Refining a nanobody against an archaeal small heat shock protein domain

The nanobody covers a mixed surface on this archaeal SHSP domain-containing protein: several strands bearing hydrophobic and charged side chains, and a short helix beside them.

Target sequence: MEPLTHVEEIEDSIIIYVDLPFVRKEDISIYLRGRLLEISAVTKVSVEKFNFGVFHRREEMKKFRKVFSLPYEVEPHSAKAKYQNGILKITLKKKVKREEIKVR

Starting nanobody: QVQLQESGGGLVQPGGSLRLSCAASGSRIKGNNVGWYRQAPGKQREPVAISFDEDLSIYAEPVKGRFTISRDNAQNKVYLQMNSLKPEDTAVYYCWLYQQPSGRLSWGQGTQVTVSS

Modelled complex:
């Protein structure tokens, strides 16, 4: 299942918003491989339908997964991630291009 | 000024576990990114795990489901729990701290992890 996403690109950063309702923070997995950023999570909501006399097994867990192909090289050390109100926000800083002199 | 000291490395058999520790001084880890890189012989350093706050982390795909990063902001320490170790996990493991807003990246001296039967 792909979550709803929104991506903002600003001068020095890429900001990724991922809608992950009803997910515990500790059940969010973020993986990085080269320029690929993978976000996955499992929902903890289990709903069993036992009304109306019809038995049907409903999936107890839903898995959210999205892979982002980053358009720029990023500085993973400067990344930020926060999860609040069902929204995961990831900020990835682009590699600095204006480094001209390395002093001390 | 920032100093990072790793510990907990060693020799372990495949399938075994190790817990690495990193004590930071000269800067607080609270509010900053901390993490682990590793370097196998003849290879470039590669990321292992990044901790952004106490509950959110990024992991490299090869360690998915086997390694867990954690931090203790009060004691100014970072940990890496390494389970189900494989020979390809053999490397020197480096703790790092990225200070904000300065953008200064500091590294520890590294601790050797060897996974061999």
């Amino acid at each position: 299942m792909e979550p709803l996403t929104h991506v903002e690109e600003i001068e020095d950063s890429i900001i990724i918003y991922v809608d992950l309702p009803f997910v515990r923070k500790e059940d969010i997995s973020i993986y990085l491989r080269g320029r690929l950023l993978e976000i996955s999570a499992v929902t903890k909501v289990s709903v069993e339908k036992f009304n109306f006399g019809v038995f049907h097994r409903r999936e107890e867990m839903k898995k959210f997964r999205k892979v982002f192909s980053l358009p720029y090289e990023v500085e993973p050390h400067s990344a930020k991630a926060k999860y609040q109100n069902g929204i995961l926000k990831i900020t990835l800083k682009k590699k600095v291009k204006r480094e001209e002199i390395k002093v001390r | 000024q920032v100093q990072l000291q790793e510990s907990g490395g060693g020799l372990v058999q495949p399938g075994g576990s190790l817990r690495l520790s990193c004590a930071a001084s000269g800067s607080r880890i609270k509010g900053n990114n901390v993490g682990w890189y590793r370097q196998a012989p003849g290879k470039q350093r590669e990321p292992v795990a990044i901790s952004f706050d106490e509950d959110l982390s990024i992991y490299a795909e090869p360690v998915k489901g086997r390694f867990t990063i954690s931090r203790d902001n009060a004691q100014n320490k970072v940990y890496l729990q390494m389970n189900s170790l494989k020979p390809e996990d053999t490397a020197v493991y480096y703790c790092w701290l990225y200070q904000q807003p300065s953008g200064r990246l500091s590294w520890g001296q590294g601790t050797q992890v060897t996974v061999s039967s």

Numbering runs sequentially along each chain, not by an antibody scheme. The nanobody's CDR2 lies along target residues I30 to L32, while CDR3 and nearby framework residues meet the helix, P76 to S78. All structures and binding outcomes here are computed estimates, and none has been measured. Every replacement is in the nanobody, and each variant is built on and compared with the reference, the best design so far.

What does Q100→F do in CDR3, where the glutamine only grazes target S78 and K80?

Result: By the model, this variant is more likely to bind, and it becomes the reference. F100 packs against both residues, probably because its ring offers a broad surface to the serine and the lysine's hydrocarbon stem.

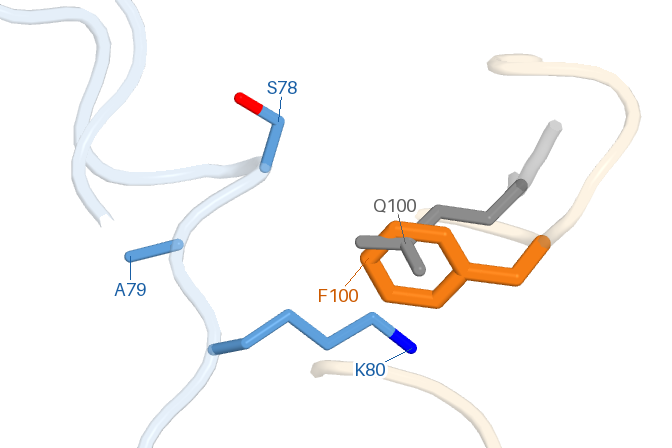
Q100→F near target S78, A79 and K80, with the old side chain gray, the new one orange and target residues blue. These views use one predicted model apiece and draw its polar contacts as dashes; some don't hold up in repeat predictions, and the text doesn't count them.

CDR3's L105 rests against target H77. What happens with L105→Q?

Result: Predicted binding becomes far less likely, and the model cannot place the nanobody reliably. A polar amide may be a poor substitute for leucine's nonpolar cover over the histidine ring.

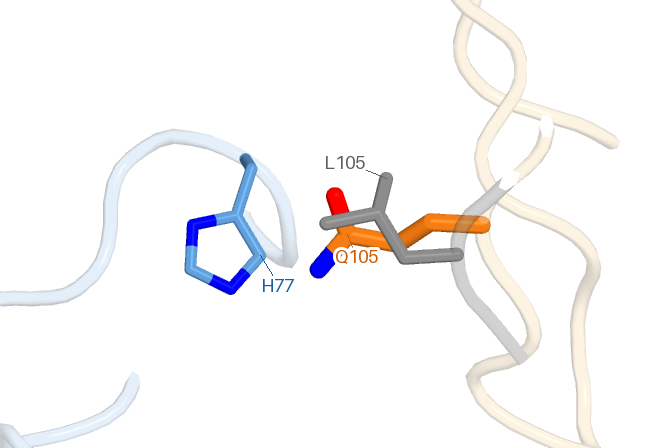
L105→Q beside target H77.

In CDR2, L56 sits against target K25, A81 and K82. How does L56→A fare?

Result: The model rates it much less likely to bind and finds no dependable pose. Alanine is presumably too short to fill the space among these residues.

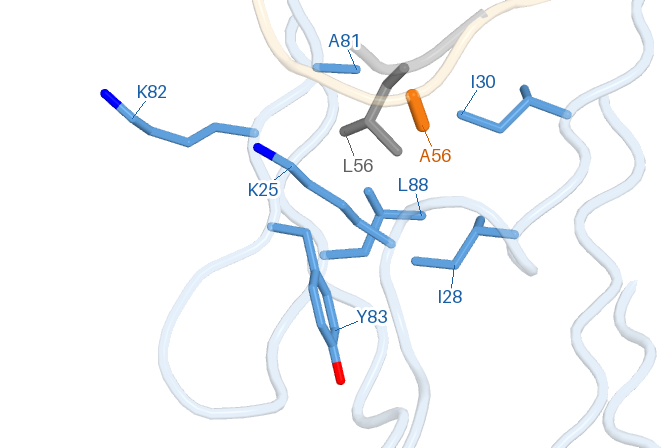
L56→A among target K25, A81, K82 and their neighbors.

What about S57→P together with L105→Q? The CDR2 serine brushes target I30, and the leucine packs on target H77.

Result: The modelled chance of binding drops sharply, leaving the pose uncertain. L105→Q does this alone, so the proline's effect is unknown.

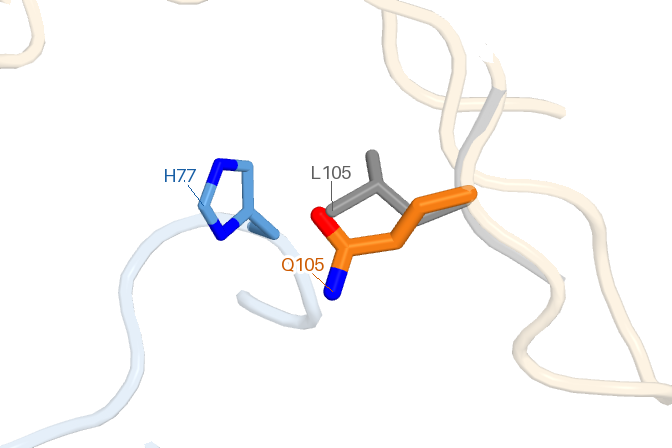
L105→Q near target H77, with the variant laid onto the reference pose.

How does L56→A behave alongside Y59→H? L56 contacts target K25, A81 and K82, while CDR2's Y59 packs on target Y31 and forms backbone hydrogen bonds with target I30 and L32.

Result: This pair is far less likely to bind, by the model, and has no trustworthy pose. The alanine suffices to explain that, so the histidine cannot be judged.

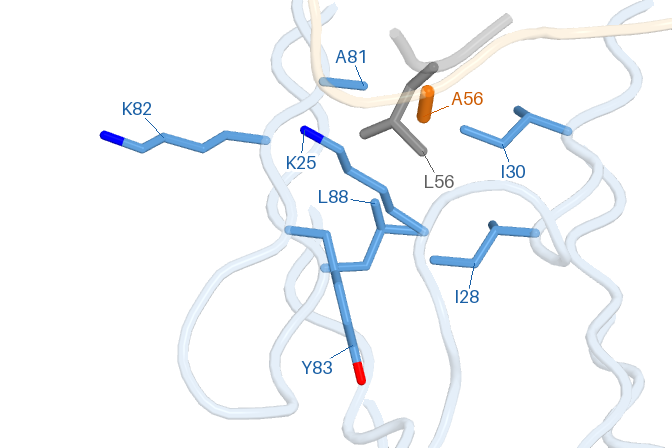
L56→A with target K25, I28, A81, K82 and L88.

What follows from L56→F with F100→S, where the leucine meets target K25, A81 and K82 and the phenylalanine meets target S78 and K80?

Result: The predicted likelihood of binding falls steeply, and no reliable complex emerges. A ring may crowd position 56, serine may leave a gap at 100, or both.

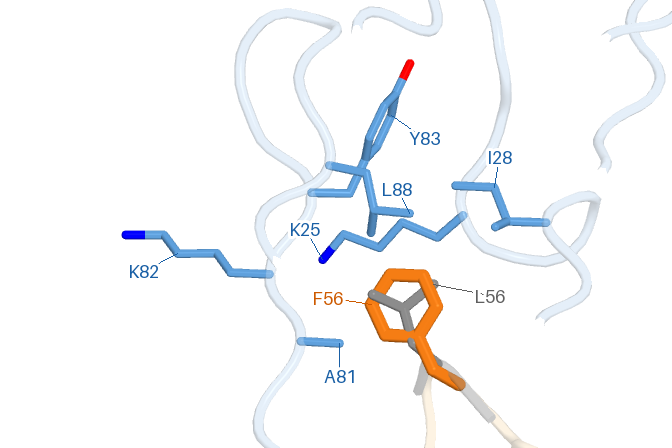
L56→F near target K25, A81, K82 and Y83.

With the same contacts at stake, what do L56→R and F100→A do?

Result: Binding is again much less likely in the model, with no settled pose. Arginine would bring positive charge near target K25 and K82, and alanine removes the ring at 100, but their effects cannot be separated.

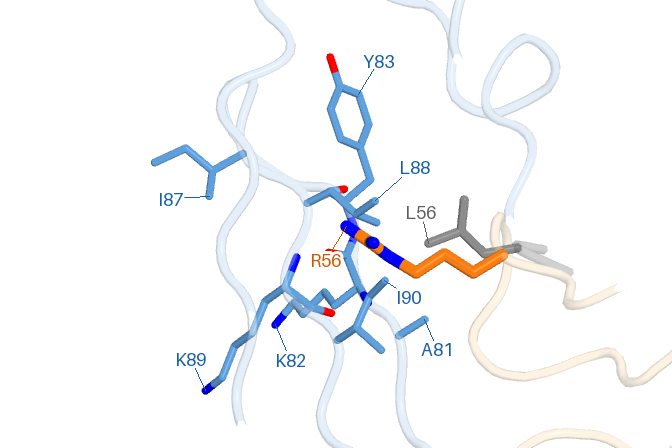
L56→R near target A81, K82, Y83 and L88, with the variant laid onto the reference pose.

CDR3's Y98 lies against target H77 and S78. What is the effect of Y98→F?

Result: The model finds it about as likely to bind, and the reference stays. F98 keeps both contacts, suggesting that the hydroxyl adds little.

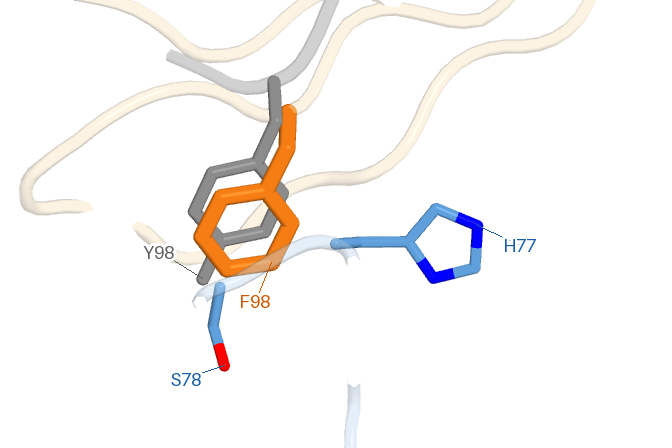
Y98→F beside target H77 and S78.

How does Y59→V fare, given that the tyrosine packs on target Y31 and pairs through its backbone with target I30 and L32?

Result: Predicted binding is essentially unchanged, so the valine is not kept. V59 preserves those interactions, and nanobody L56 gains contact with target L88. Backbone pairing needs no ring, which probably explains the tolerance.

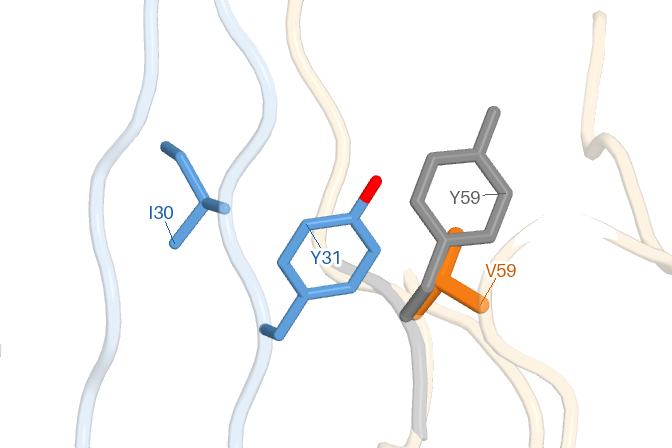
Y59→V next to target I30 and Y31.

What if Y98→L and L105→Y come together? Both original residues touch target H77, and Y98 also touches target S78.

Result: By the model, the variant is much less likely to bind, and its placement is unclear. Exchanging aromatic and aliphatic shapes may spoil the fit around the histidine, though either replacement could be responsible.

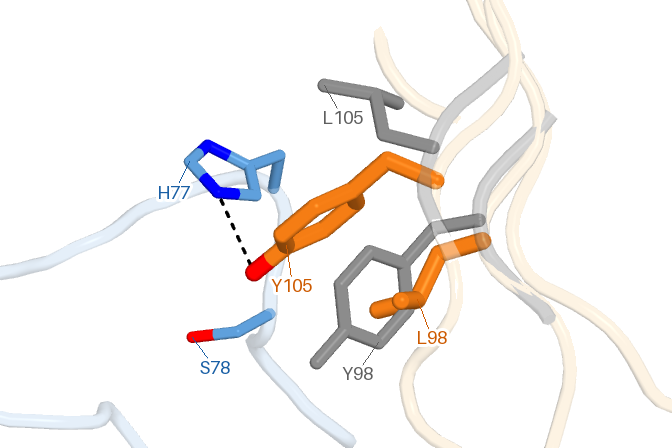
Y98→L and L105→Y around target H77 and S78.

What does F100→S do alone, at the contact with target S78 and K80?

Result: The model judges binding less likely and gives no reliable pose. Serine probably cannot supply the ring's packing. The decline is milder than with L56→F added, which suggests that phenylalanine at 56 carries its own cost.

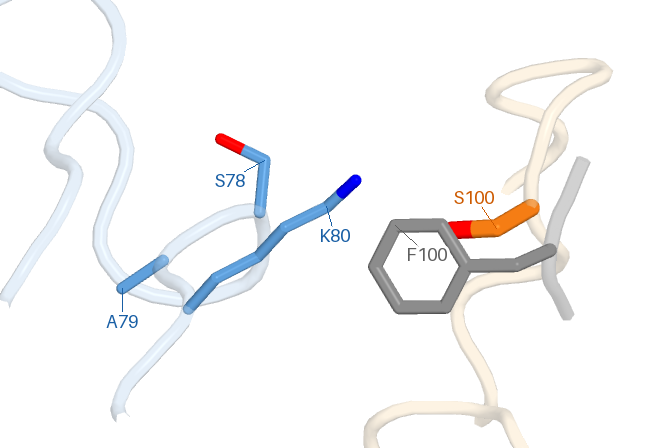
F100→S near target S78, A79 and K80.

S57 makes only glancing contact with target I30. What comes of S57→N?

Result: The computed chance of binding holds about level, and the reference stands. N57 grazes the same residue, so this side chain seems to contribute little directly.

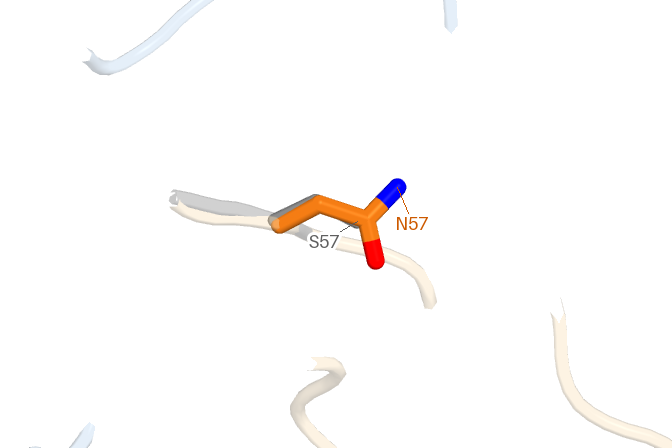
S57→N, with no target residue close enough to be drawn.

How do F52→T and L56→I fare together in CDR2? F52 packs on target A79 and A81, and L56 on target K25, A81 and K82.

Result: This variant is more likely to bind, by the model, and takes over as the reference. T52 scarcely reaches the alanines, but I56 keeps leucine's contacts and adds target Y83, while nanobody D53 gains a salt bridge to target K80. Isoleucine's shape or the new charge pair may help, but neither replacement is tested alone.

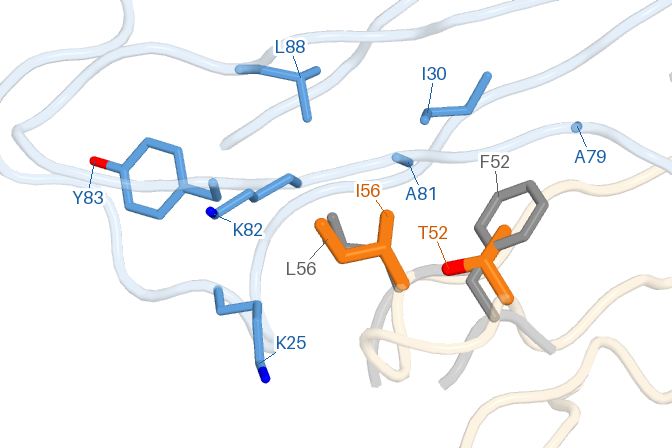
L56→I and F52→T near target K25, A79, A81, K82 and Y83.

What happens with T52→F and W96→L? The threonine skims target A79 and A81, and CDR3's tryptophan packs on target H77.

Result: Modelled binding becomes more likely, and both replacements enter the reference. F52 again packs on the alanines, and L96 keeps contact with the histidine. Elsewhere, nanobody P47 meets target P76, I50 meets target H77, and E54 forms a salt bridge with target K25. Nanobody D53 loses its salt bridge, F100 leaves target S78, and W107 leaves target H77. The smaller leucine may let the helix settle differently, but the restored ring could also account for the gain.

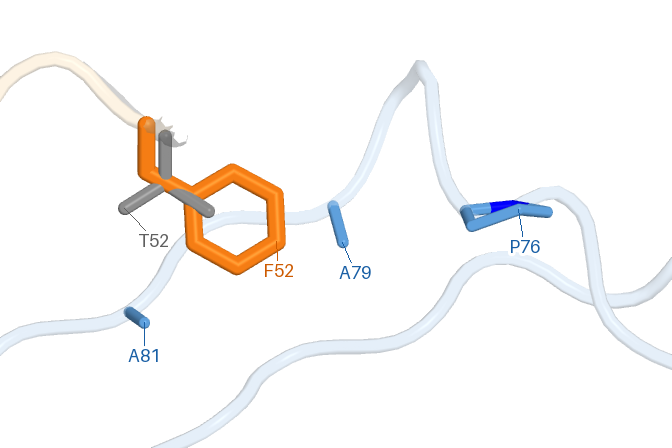
T52→F beside target P76, A79 and A81.

On this reference, what do S57→P and L105→Q do? The serine still brushes target I30, and the leucine still covers target H77.

Result: As before, the model makes binding far less likely and cannot settle on a pose. Losing the leucine remains a plausible cause.

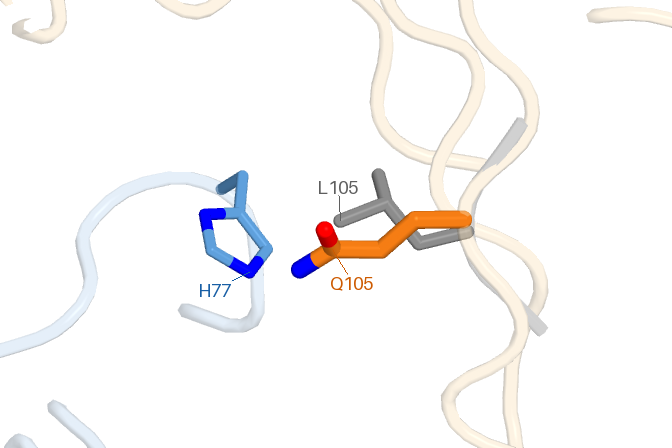
L105→Q by target H77, with the variant laid onto the reference pose.

L96 and L105 both pack on target H77. What about L96→W with L105→Q?

Result: The predicted chance of binding is much lower, with no credible pose. Earlier references accommodate W96, so the glutamine is the likelier cause.

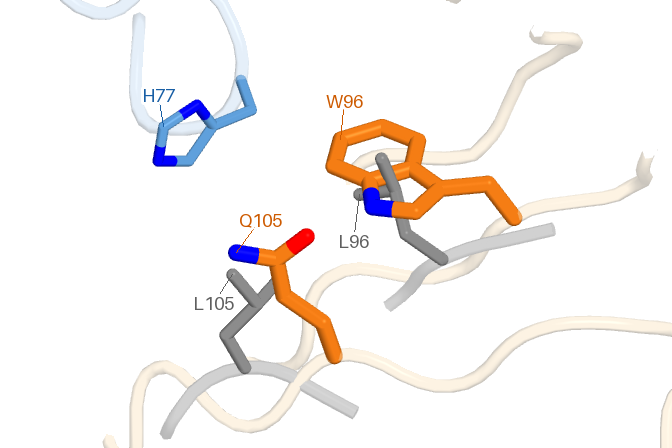
L96→W and L105→Q around target H77.

How does S57→P combine with I58→L? The serine grazes target I30, while CDR2's I58 packs on target I30, L32 and P76.

Result: The variant is far less likely to bind, by the model, and lacks a dependable pose. Proline may distort the strand leading into the backbone pairing, or leucine may fit poorly; neither is isolated.

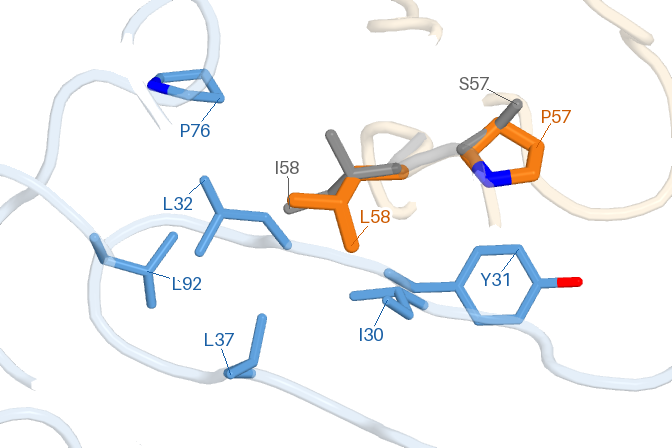
I58→L and S57→P near target I30, Y31, L32 and P76, with the variant laid onto the reference pose.

The best design overall carries L56→I, W96→L and Q100→F, with F52 restored. Its interface is confidently predicted, and the model rates it far more likely to bind than the starting nanobody.

Final nanobody: QVQLQESGGGLVQPGGSLRLSCAASGSRIKGNNVGWYRQAPGKQREPVAISFDEDISIYAEPVKGRFTISRDNAQNKVYLQMNSLKPEDTAVYYCLLYQFPSGRLSWGQGTQVTVSS

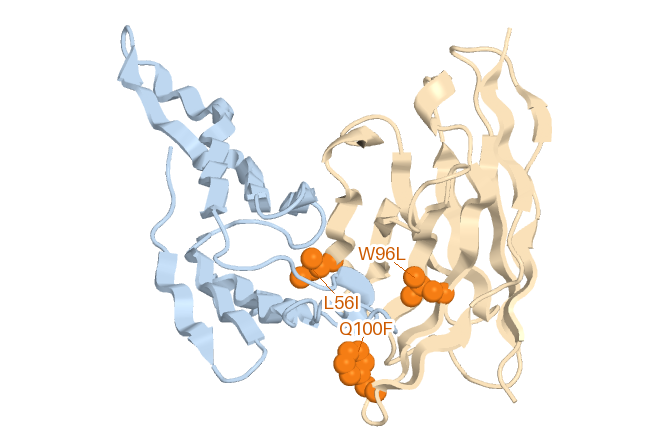
The final complex, with the target pale blue, the nanobody pale orange and side chains that differ from the start as orange spheres.

The predictions favor a largely nonpolar cradle for target H77, built from nanobody I50, L96, L105 and an aromatic ring at 98, with hydrogen bonds from Y37 to its side and from N33 to the nearby backbone. They also favor phenylalanine at 100 against target K80, and a medium, branched hydrophobic residue at 56 against target K25, A81 and K82. Nanobody F52 covers target A79 and A81, and I58 fits among target I30, L32 and P76. Position 59 supplies backbone pairing with either tyrosine or valine, while nanobody E54 and K64 form salt bridges with target K25 and E38.

The clearest things to avoid, by the model, are glutamine at 105, alanine at 56 and serine at 100. Phenylalanine or arginine at 56, proline at 57, leucine at 58 or 98, and tyrosine at 105 also warrant caution, though they appear only in paired replacements.